# Fitting a nanobody to a ParE-like toxin domain

A glutamate on a helix of the target holds the starting nanobody's CDR2 loop by hydrogen bonds, with leucines and other charged residues nearby. The target is a ParE-like toxin domain protein from a type II toxin-antitoxin system of Petrotoga. All structures and binding effects described here are inferred by computation, and none has been observed in an experiment.

Target sequence: MGEREENLQELSPKQLKEEIIKALENQPFPIFKRSLKNINNRNLLLKILESVLEINYDYTIGEMKTGNLRGIRAYKFIHDSVSYRLSYYVVNDGKIIITYIDIMKREDSYDNLKKYFQSRKSVLKQINEKGI

Starting nanobody: QVQLVETGGGLVQAGGSLRLSCVASGGIRNFYNMGWFRQAPGKERDFVAGIFIFTGSTYYQDSVKGRFTISRDNAKNTVYLQMNSLKPEDTAVYYCKARPRGYYDGGDRADVWGRGTLVTVSS

Folding the sequences together gives this model.
């Protein structure tokens, strides 16, 4: 909080959220924007931005899920001793296309993804079939 | 080791224009944002303008909006500040600043600063 906040005084949480959305390059799932809206810690927002930039550069850094969620990748990061997952999927349609799904804490990530997709089975089927 | 080098300062009459350049020796993609600060004699260093390197989004101090434009050229590893309609109160040493990526991976990362370039606006 202390010294790092001084280095970020010209940047507001709103600006950081806008930059995160722009950095995604594609429309994310609506739940991603909802989760982001509830985050106002500047350092956490900056970690999310850096994580998106790293995934955009090398999508393989997120671990591929197994079973019902195959095709979905999750990138793990830690902020203030809390472990987070940034979930996304990737398709190769002549070029690499990355679509972000959500940001969530580790302990809930698998069950929350399963629950989210229970009403979205056709979307999940596409991810299972095309996700890399 | 990254260095920032400013050029383009000088003496100009009020109402005139100058274009400042800041070249990053290791490239600008190592930063998530860059910007310009200025310091007039006896004053604190003040923010002027900034740009997010990857998205191109810009943001400005209110007193320079409409007169100054920040931009980037990734191929030349350069950030520019176009200063138009200059006023005597714009007289200052202008510093380029960049925030390295990976800010929190190993704790606080220090901002990188250039040496500055003097802009003098005569009435």
């Amino acid at each position: 909080m202390g010294e790092r906040e001084e280095n970020l005084q010209e940047l507001s949480p709103k600006q950081l959220k806008e930059e995160i959305i722009k950095a995604l390059e594609n429309q994310p799932f609506p739940i991603f924007k909802r989760s982001l809206k509830n985050i106002n810690n500047r350092n956490l927002l900056l970690k999310i931005l850096e994580s998106v930039l790293e995934i955009n550069y090398d999508y393989t850094i997120g671990e591929m899920k197994t079973g019902n969620l195959r095709g979905i990748r999750a990138y793990k990061f830690i902020h203030d001793s809390v472990s987070y997952r940034l979930s996304y999927y990737v398709v190769n349609d002549g070029k690499i296309i990355i679509t972000y799904i959500d940001i969530m804490k580790r302990e809930d990530s698998y069950d929350n993804l399963k629950k989210y997709f229970q009403s979205r089975k056709s979307v999940l089927k596409q991810i299972n079939e095309k996700g890399i | 080791q990254v260095q920032l080098v400013e050029t383009g300062g000088g003496l100009v009459q009020a109402g005139g224009s100058l274009r400042l350049s800041c070249v990053a020796s290791g490239g600008i993609r190592n930063f998530y944002n860059m910007g310009w600060f200025r310091q007039a004699p006896g004053k604190e260093r003040d923010f002027v303008a900034g740009i997010f390197i990857f998205t191109g989004s810009t943001y400005y101090q209110d007193s320079v909006k409409g007169r100054f434009t920040i931009s980037r050229d990734n191929a030349k590893n350069t950030v520019y500040l176009q200063m138009n309609s200059l006023k005597p109160e714009d007289t200052a040493v202008y510093y380029c600043k960049a925030r390295p990526r990976g800010y929190y991976d190993g704790g606080d990362r220090a901002d990188v600063w250039g040496r500055g370039t003097l802009v003098t606006v005569s009435s």

Numbering is sequential along each chain and follows no antibody scheme. Each mutant is made from the working design, the best one so far, and compared with it.

## The starting interface

That glutamate is target E19, and its partners are binder T55 and S57. Binder F52 and Y59 lie against target L11, while binder Y32 and F54 meet target L46 and L53, respectively. In CDR3, binder K97, R101 and D105 form salt bridges with target E10, E54 and K47, in that order.

## CDR3 and CDR1 along the acidic helix

The swap R101I is expected to weaken binding. Binder R101 lies against target L53 while pairing with E54, and with isoleucine no reliable pose emerges. Isoleucine could suit the leucine but offers the glutamate nothing, so the lost charge is a likely cause. The starting sequence remains the working design.

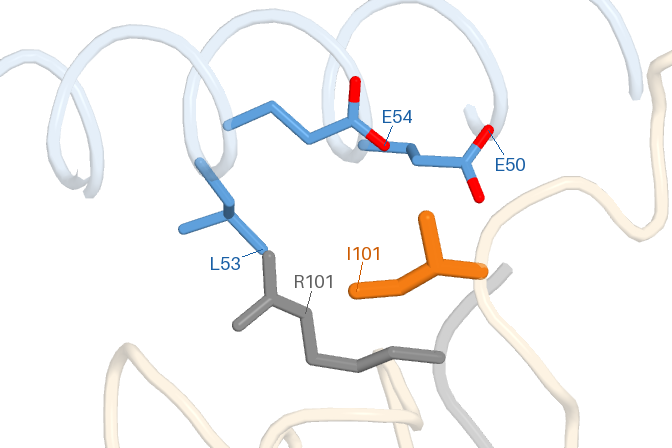
R101I beside target E50, L53 and E54, with the old side chain gray, the new one orange and target residues blue. Here and below, any dashes link polar atoms that lie close in one sampled model; the text goes by what most predictions agree on, which may be fewer bonds.

The model predicts that Y104H strengthens the interface. Binder Y104 rests on target K47, whereas histidine only grazes target Y75. The nanobody shifts: its Y32 leaves target L46 to lie on E50 and hydrogen-bond to E54, and its R99 gains a salt bridge with target E50. The smaller ring may help by letting other residues settle against these glutamates. This mutant becomes the working design.

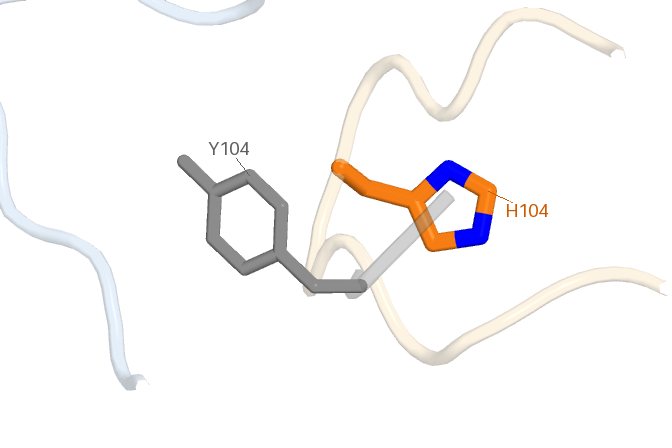
Y104H, with the old binder laid onto the new pose and no target residue near enough to draw.

Put simply, Y32F + G106D should make the binder stick less tightly, by the calculation. Binder F32 spreads over target L46, L49, E50 and L53, but lacks the hydroxyl that bonds to E54. Binder D106 gains a salt bridge with target K47 while coming close to the like-charged E50, and the pose moves. Either the missing hydrogen bond or the repulsion could outweigh the gains, and the pair is dropped.

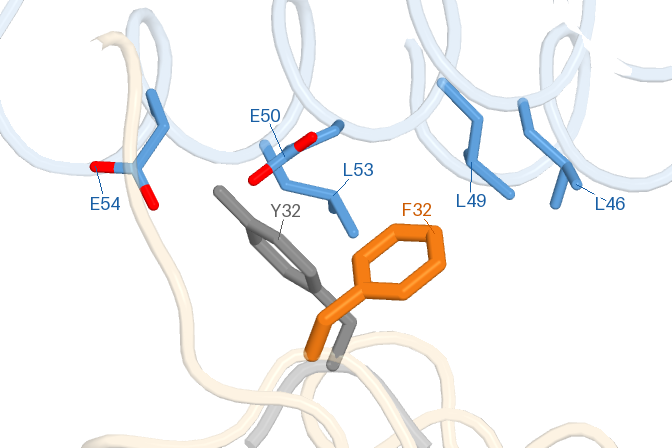
Y32F among target L46, L49, E50, L53 and E54.

N30G + H104Y pushes predicted binding sharply downward. Binder N30 has no steady contact, H104 has only a marginal one, and the mutant cannot be placed with confidence. Restoring tyrosine undoes the earlier gain, and glycine may loosen CDR1, but their shares cannot be separated. Neither is kept.

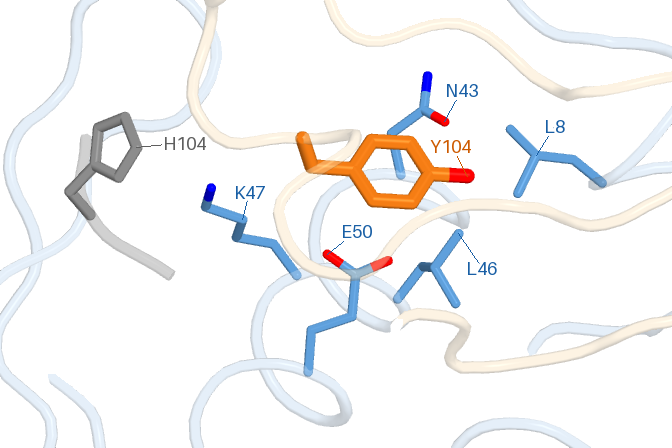
H104Y laid onto the earlier design's pose, near target L8, N43, L46, K47 and E50.

## CDR2 and the neighboring loop contacts

S57G is expected to weaken binding greatly. Binder S57 hydrogen-bonds to target E19 and K22, a job suited to a hydroxyl, which can both donate and accept. Glycine removes that group and adds backbone flexibility, and no dependable pose remains. This small side chain appears to be an anchor, and it stays.

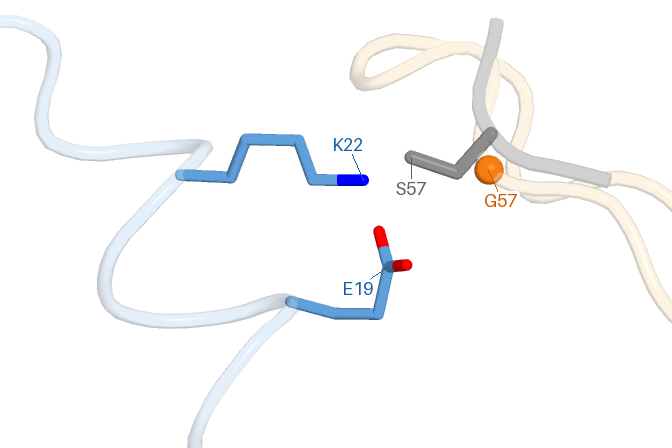
S57G next to target E19 and K22.

According to the model, Y32F + F52L leaves the interface much weaker. In the working design, binder F52 lies against target L11, E19 and L49, and binder Y32 bonds to target E54. The mutant has no convincing pose. Leucine may fill the space less well than a flat ring, but the tyrosine hydroxyl disappears too, so neither swap can take the blame alone. Both are discarded.

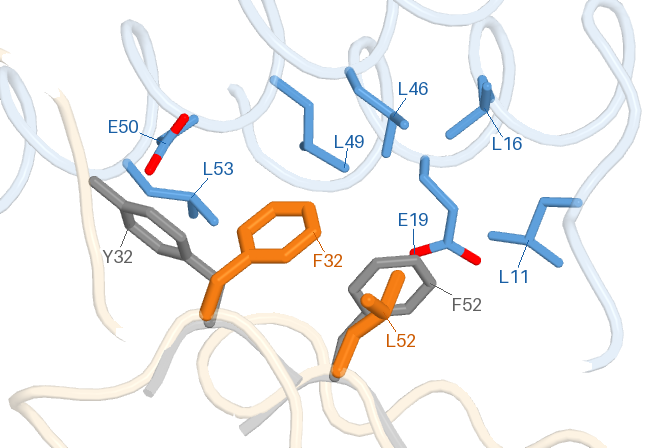
Y32F + F52L amid target L11, L16, E19, L46, L49, E50 and L53.

With R99Y, the binder is predicted to hold less tightly. Binder R99 runs along target L46 and pairs with E50, using both its hydrocarbon stem and its charged tip. Tyrosine merely brushes target N7 in a shifted pose. Bulk seems a poor substitute for reach and charge, so arginine is retained.

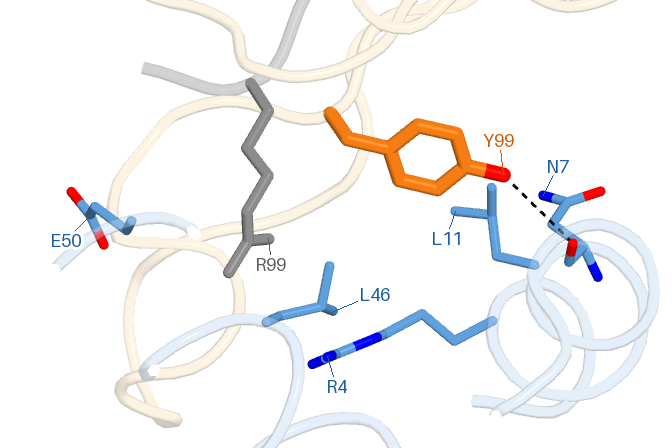
R99Y with target R4, N7, L11, L46 and E50.

Y59R sends computed binding steeply down. The ring of binder Y59 covers target E10 and L11, and the arginine mutant finds no trustworthy pose. A positive charge might seem attractive beside E10, but the broad ring against the leucine probably matters more. Tyrosine stays.

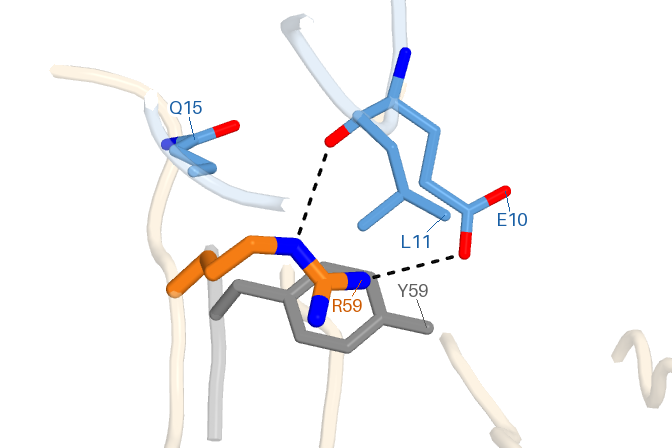
Y59R near target E10, L11 and Q15.

The expectation for R99T is a large loss of binding. Threonine is short and neutral, and makes no lasting contact in place of the salt bridge to target E50. As the pose changes, binder Y32 returns to target L46 and loses its bond to E54. Together with R99Y, this suggests that arginine helps set the nanobody's position on the helix. The swap is rejected.

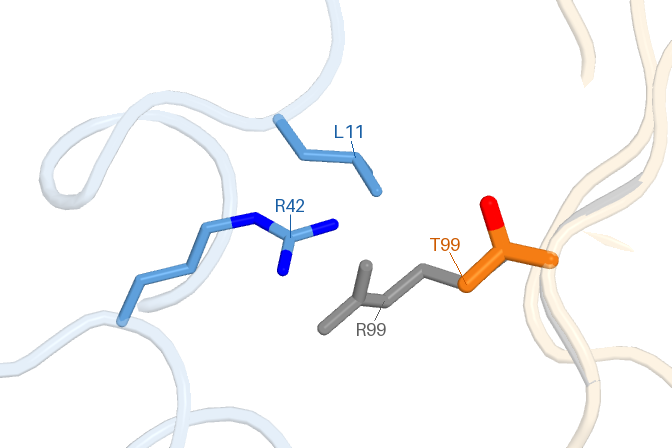
R99T, with the old binder laid onto the new pose and target L11 and R42 drawn.

## Aromatic positions and charged neighbors

The model gives Y32F + Y103S a weaker interface. Binder F32 again trades the hydrogen bond to target E54 for contact with more leucines. Binder Y103, which rests on target I61 in the working design, becomes a serine that scarcely reaches target Y75. New contacts from binder N33 and F37 to target E10 do not make up the difference, and the pair is set aside. Every mutant containing Y32F has fared worse, though each carries a second swap.

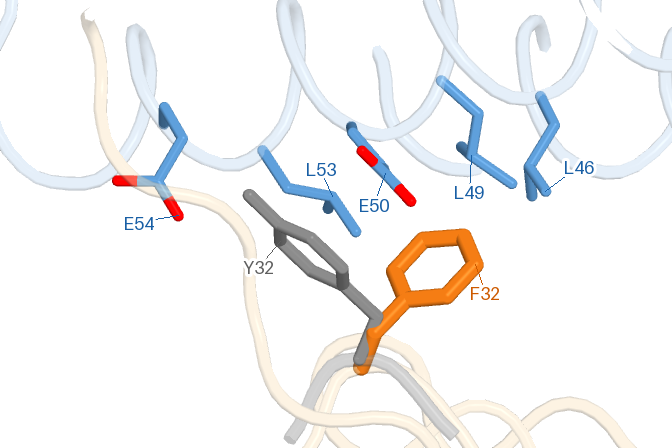
Y32F against target L46, L49, E50, L53 and E54.

In short, F54Y + Y103R is predicted to tighten the binder's hold. Binder F54 touches target L53. Tyrosine keeps that contact, extends to target E25, N56 and Y57, and hydrogen-bonds to E25. Binder R103 gives up the contact with target I61 and finds no steady partner. The new hydroxyl is the more visible explanation, but neither swap is tested alone, and arginine could help through its charge near an acidic surface. Both enter the working design.

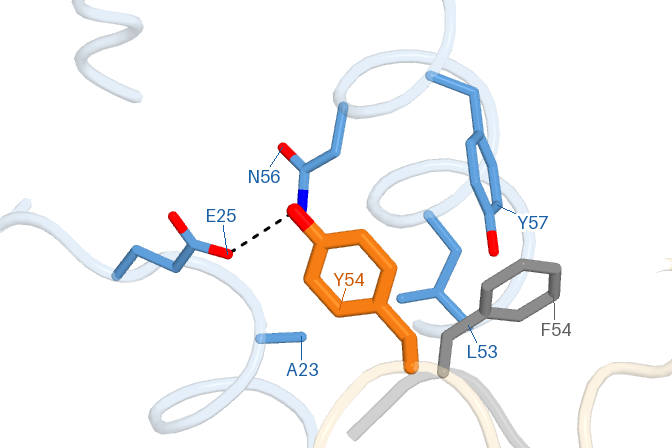
F54Y surrounded by target A23, E25, L53, N56 and Y57.

Y32R drives predicted binding far lower. Binder Y32 lies across target E50, L53 and E54 and bonds to E54, whereas arginine touches only target L46. The pose shifts, giving the backbone of binder G102 a hydrogen bond to target E50 but breaking the salt bridge from binder K97 to target E10. Even among glutamates, this position seems to favor a ring with a polar tip, and tyrosine is kept.

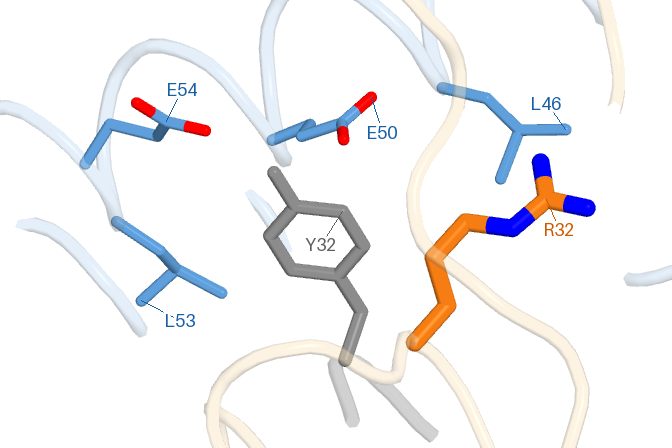
Y32R beside target L46, E50, L53 and E54.

D111F is expected to leave binding about unchanged. Neither side chain at binder position 111 holds a steady contact. The pose moves and binder K97 loses its salt bridge with target E10, and the contacts do not explain why this costs so little. With no clear gain, the working design stands.

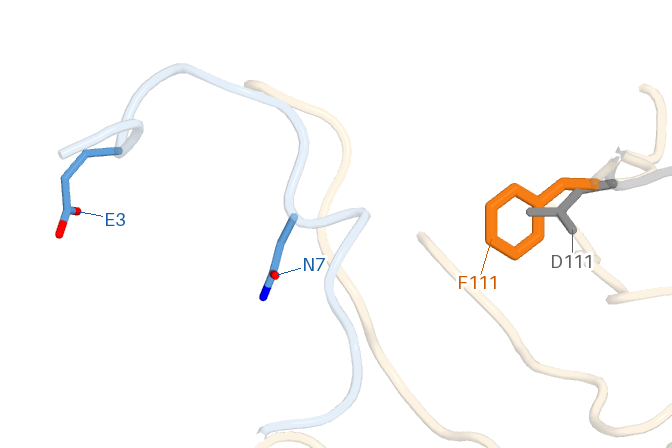
D111F near target E3 and N7.

In the model, Y54R + K97M weakens the interface severely. The swaps remove both the binder ring that reaches target E25 and the binder charge that pairs with target E10, and no credible pose results. D111F loses that salt bridge at little cost, which casts suspicion on Y54R without isolating it. Neither is carried forward.

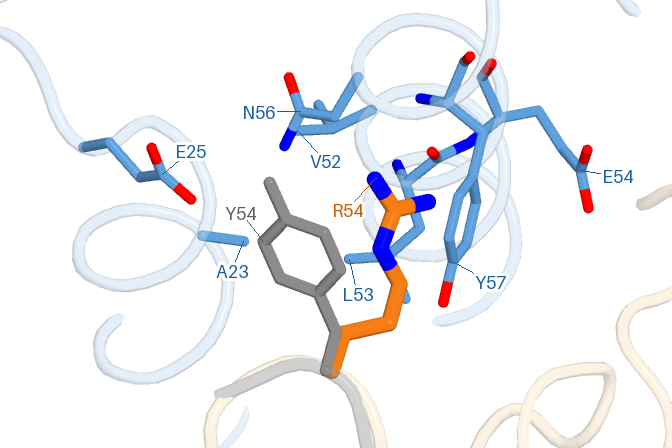
Y54R laid onto the earlier design's pose, among target A23, E25, V52, L53, E54, N56 and Y57.

Y54L + R99Y is predicted to make the binder stick much less tightly. Leucine cannot hydrogen-bond to target E25, tyrosine cannot form a salt bridge with target E50, and the pose becomes uncertain. R99Y is already unfavorable alone in an earlier design, so the cost of Y54L remains unknown. The pair is dropped.

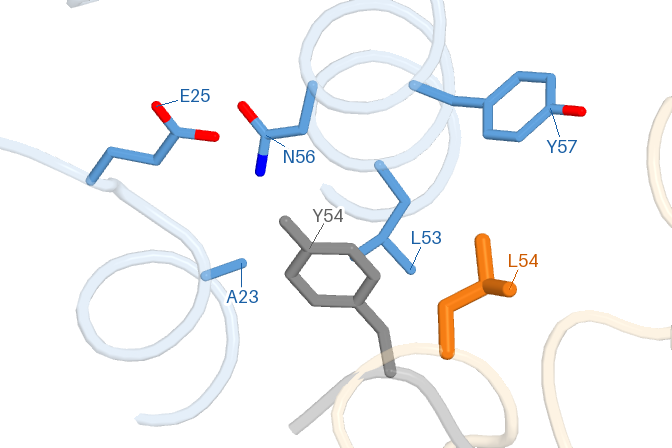
Y54L with target A23, E25, L53, N56 and Y57.

## The middle of CDR3

H104G moves computed binding upward. In the working design, binder H104 now rests on target I61, while glycine makes no steady contact. New contacts therefore do not explain the gain. The progression from tyrosine to histidine to glycine suggests that the loop benefits from less bulk or more freedom to bend here. Glycine joins the working design.

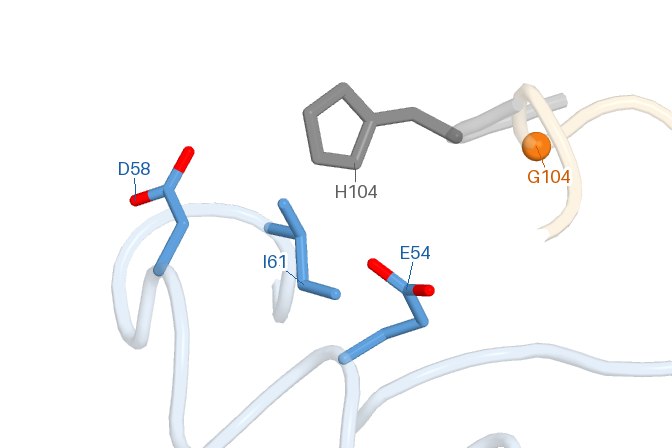
H104G near target E54, D58 and I61.

G106D is expected to weaken binding. Binder G106 has no stable contact, and aspartate only skims target K47. Binder F47 loses its contact with target E10, although binder D108 also moves away from the like-charged target E50. Aspartate may restrict the loop or add unwelcome negative charge, either of which also fits Y32F + G106D. Glycine remains.

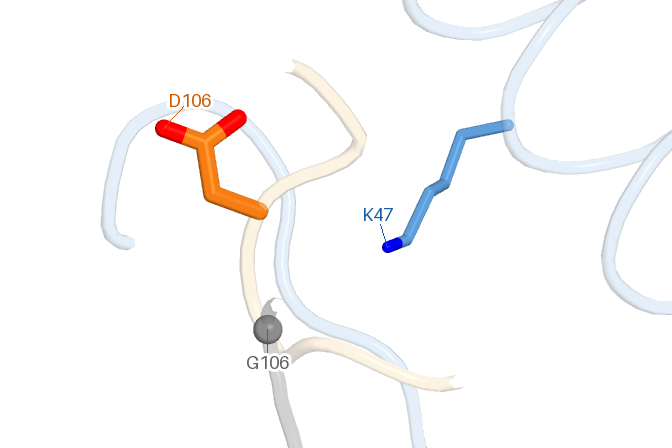
G106D beside target K47.

## The assembled complex

The best design carries F54Y + Y103R + Y104G relative to the start. It is predicted to bind far better, with moderate confidence in the modelled interface.

Final nanobody: QVQLVETGGGLVQAGGSLRLSCVASGGIRNFYNMGWFRQAPGKERDFVAGIFIYTGSTYYQDSVKGRFTISRDNAKNTVYLQMNSLKPEDTAVYYCKARPRGRGDGGDRADVWGRGTLVTVSS

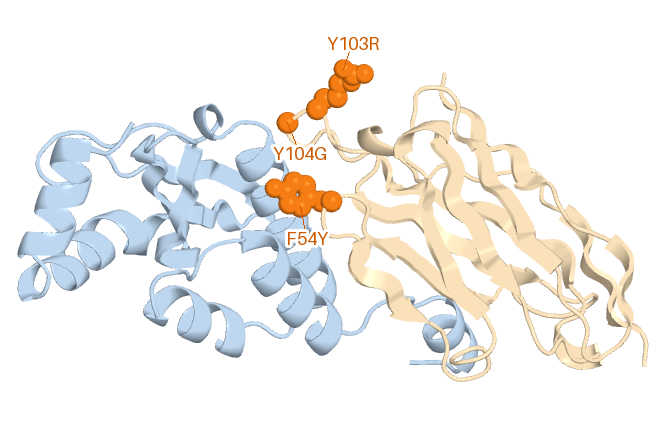
The whole final complex, with the target pale blue, the binder pale orange and side chains that differ from the start as orange spheres.

## What the target wants

The predictions favor aromatic rings over the target's leucines, with hydroxyls that reach adjacent glutamates. Binder Y32 and Y54 flank target L53 and bond to target E54 and E25, respectively. Binder F52 and Y59 cover target L11, with Y59 also bonding to target E10. Small hydroxyl side chains suit target E19 and K22, with binder S57 better tested than T55.

Arginines are favored at binder positions 99 and 101, opposite target E50 and E54. The salt bridge from binder K97 to target E10 looks less essential. Glycine is the preferred residue of those tried at binder positions 104 and 106.

The predictions argue against neutral replacements for those arginines, loss of the binder S57 hydroxyl, bulk at binder position 104 and aspartate at 106. They also disfavor arginine in place of binder Y32 or Y59: acidic as this surface is, positive charge does not appear to replace a well-seated ring.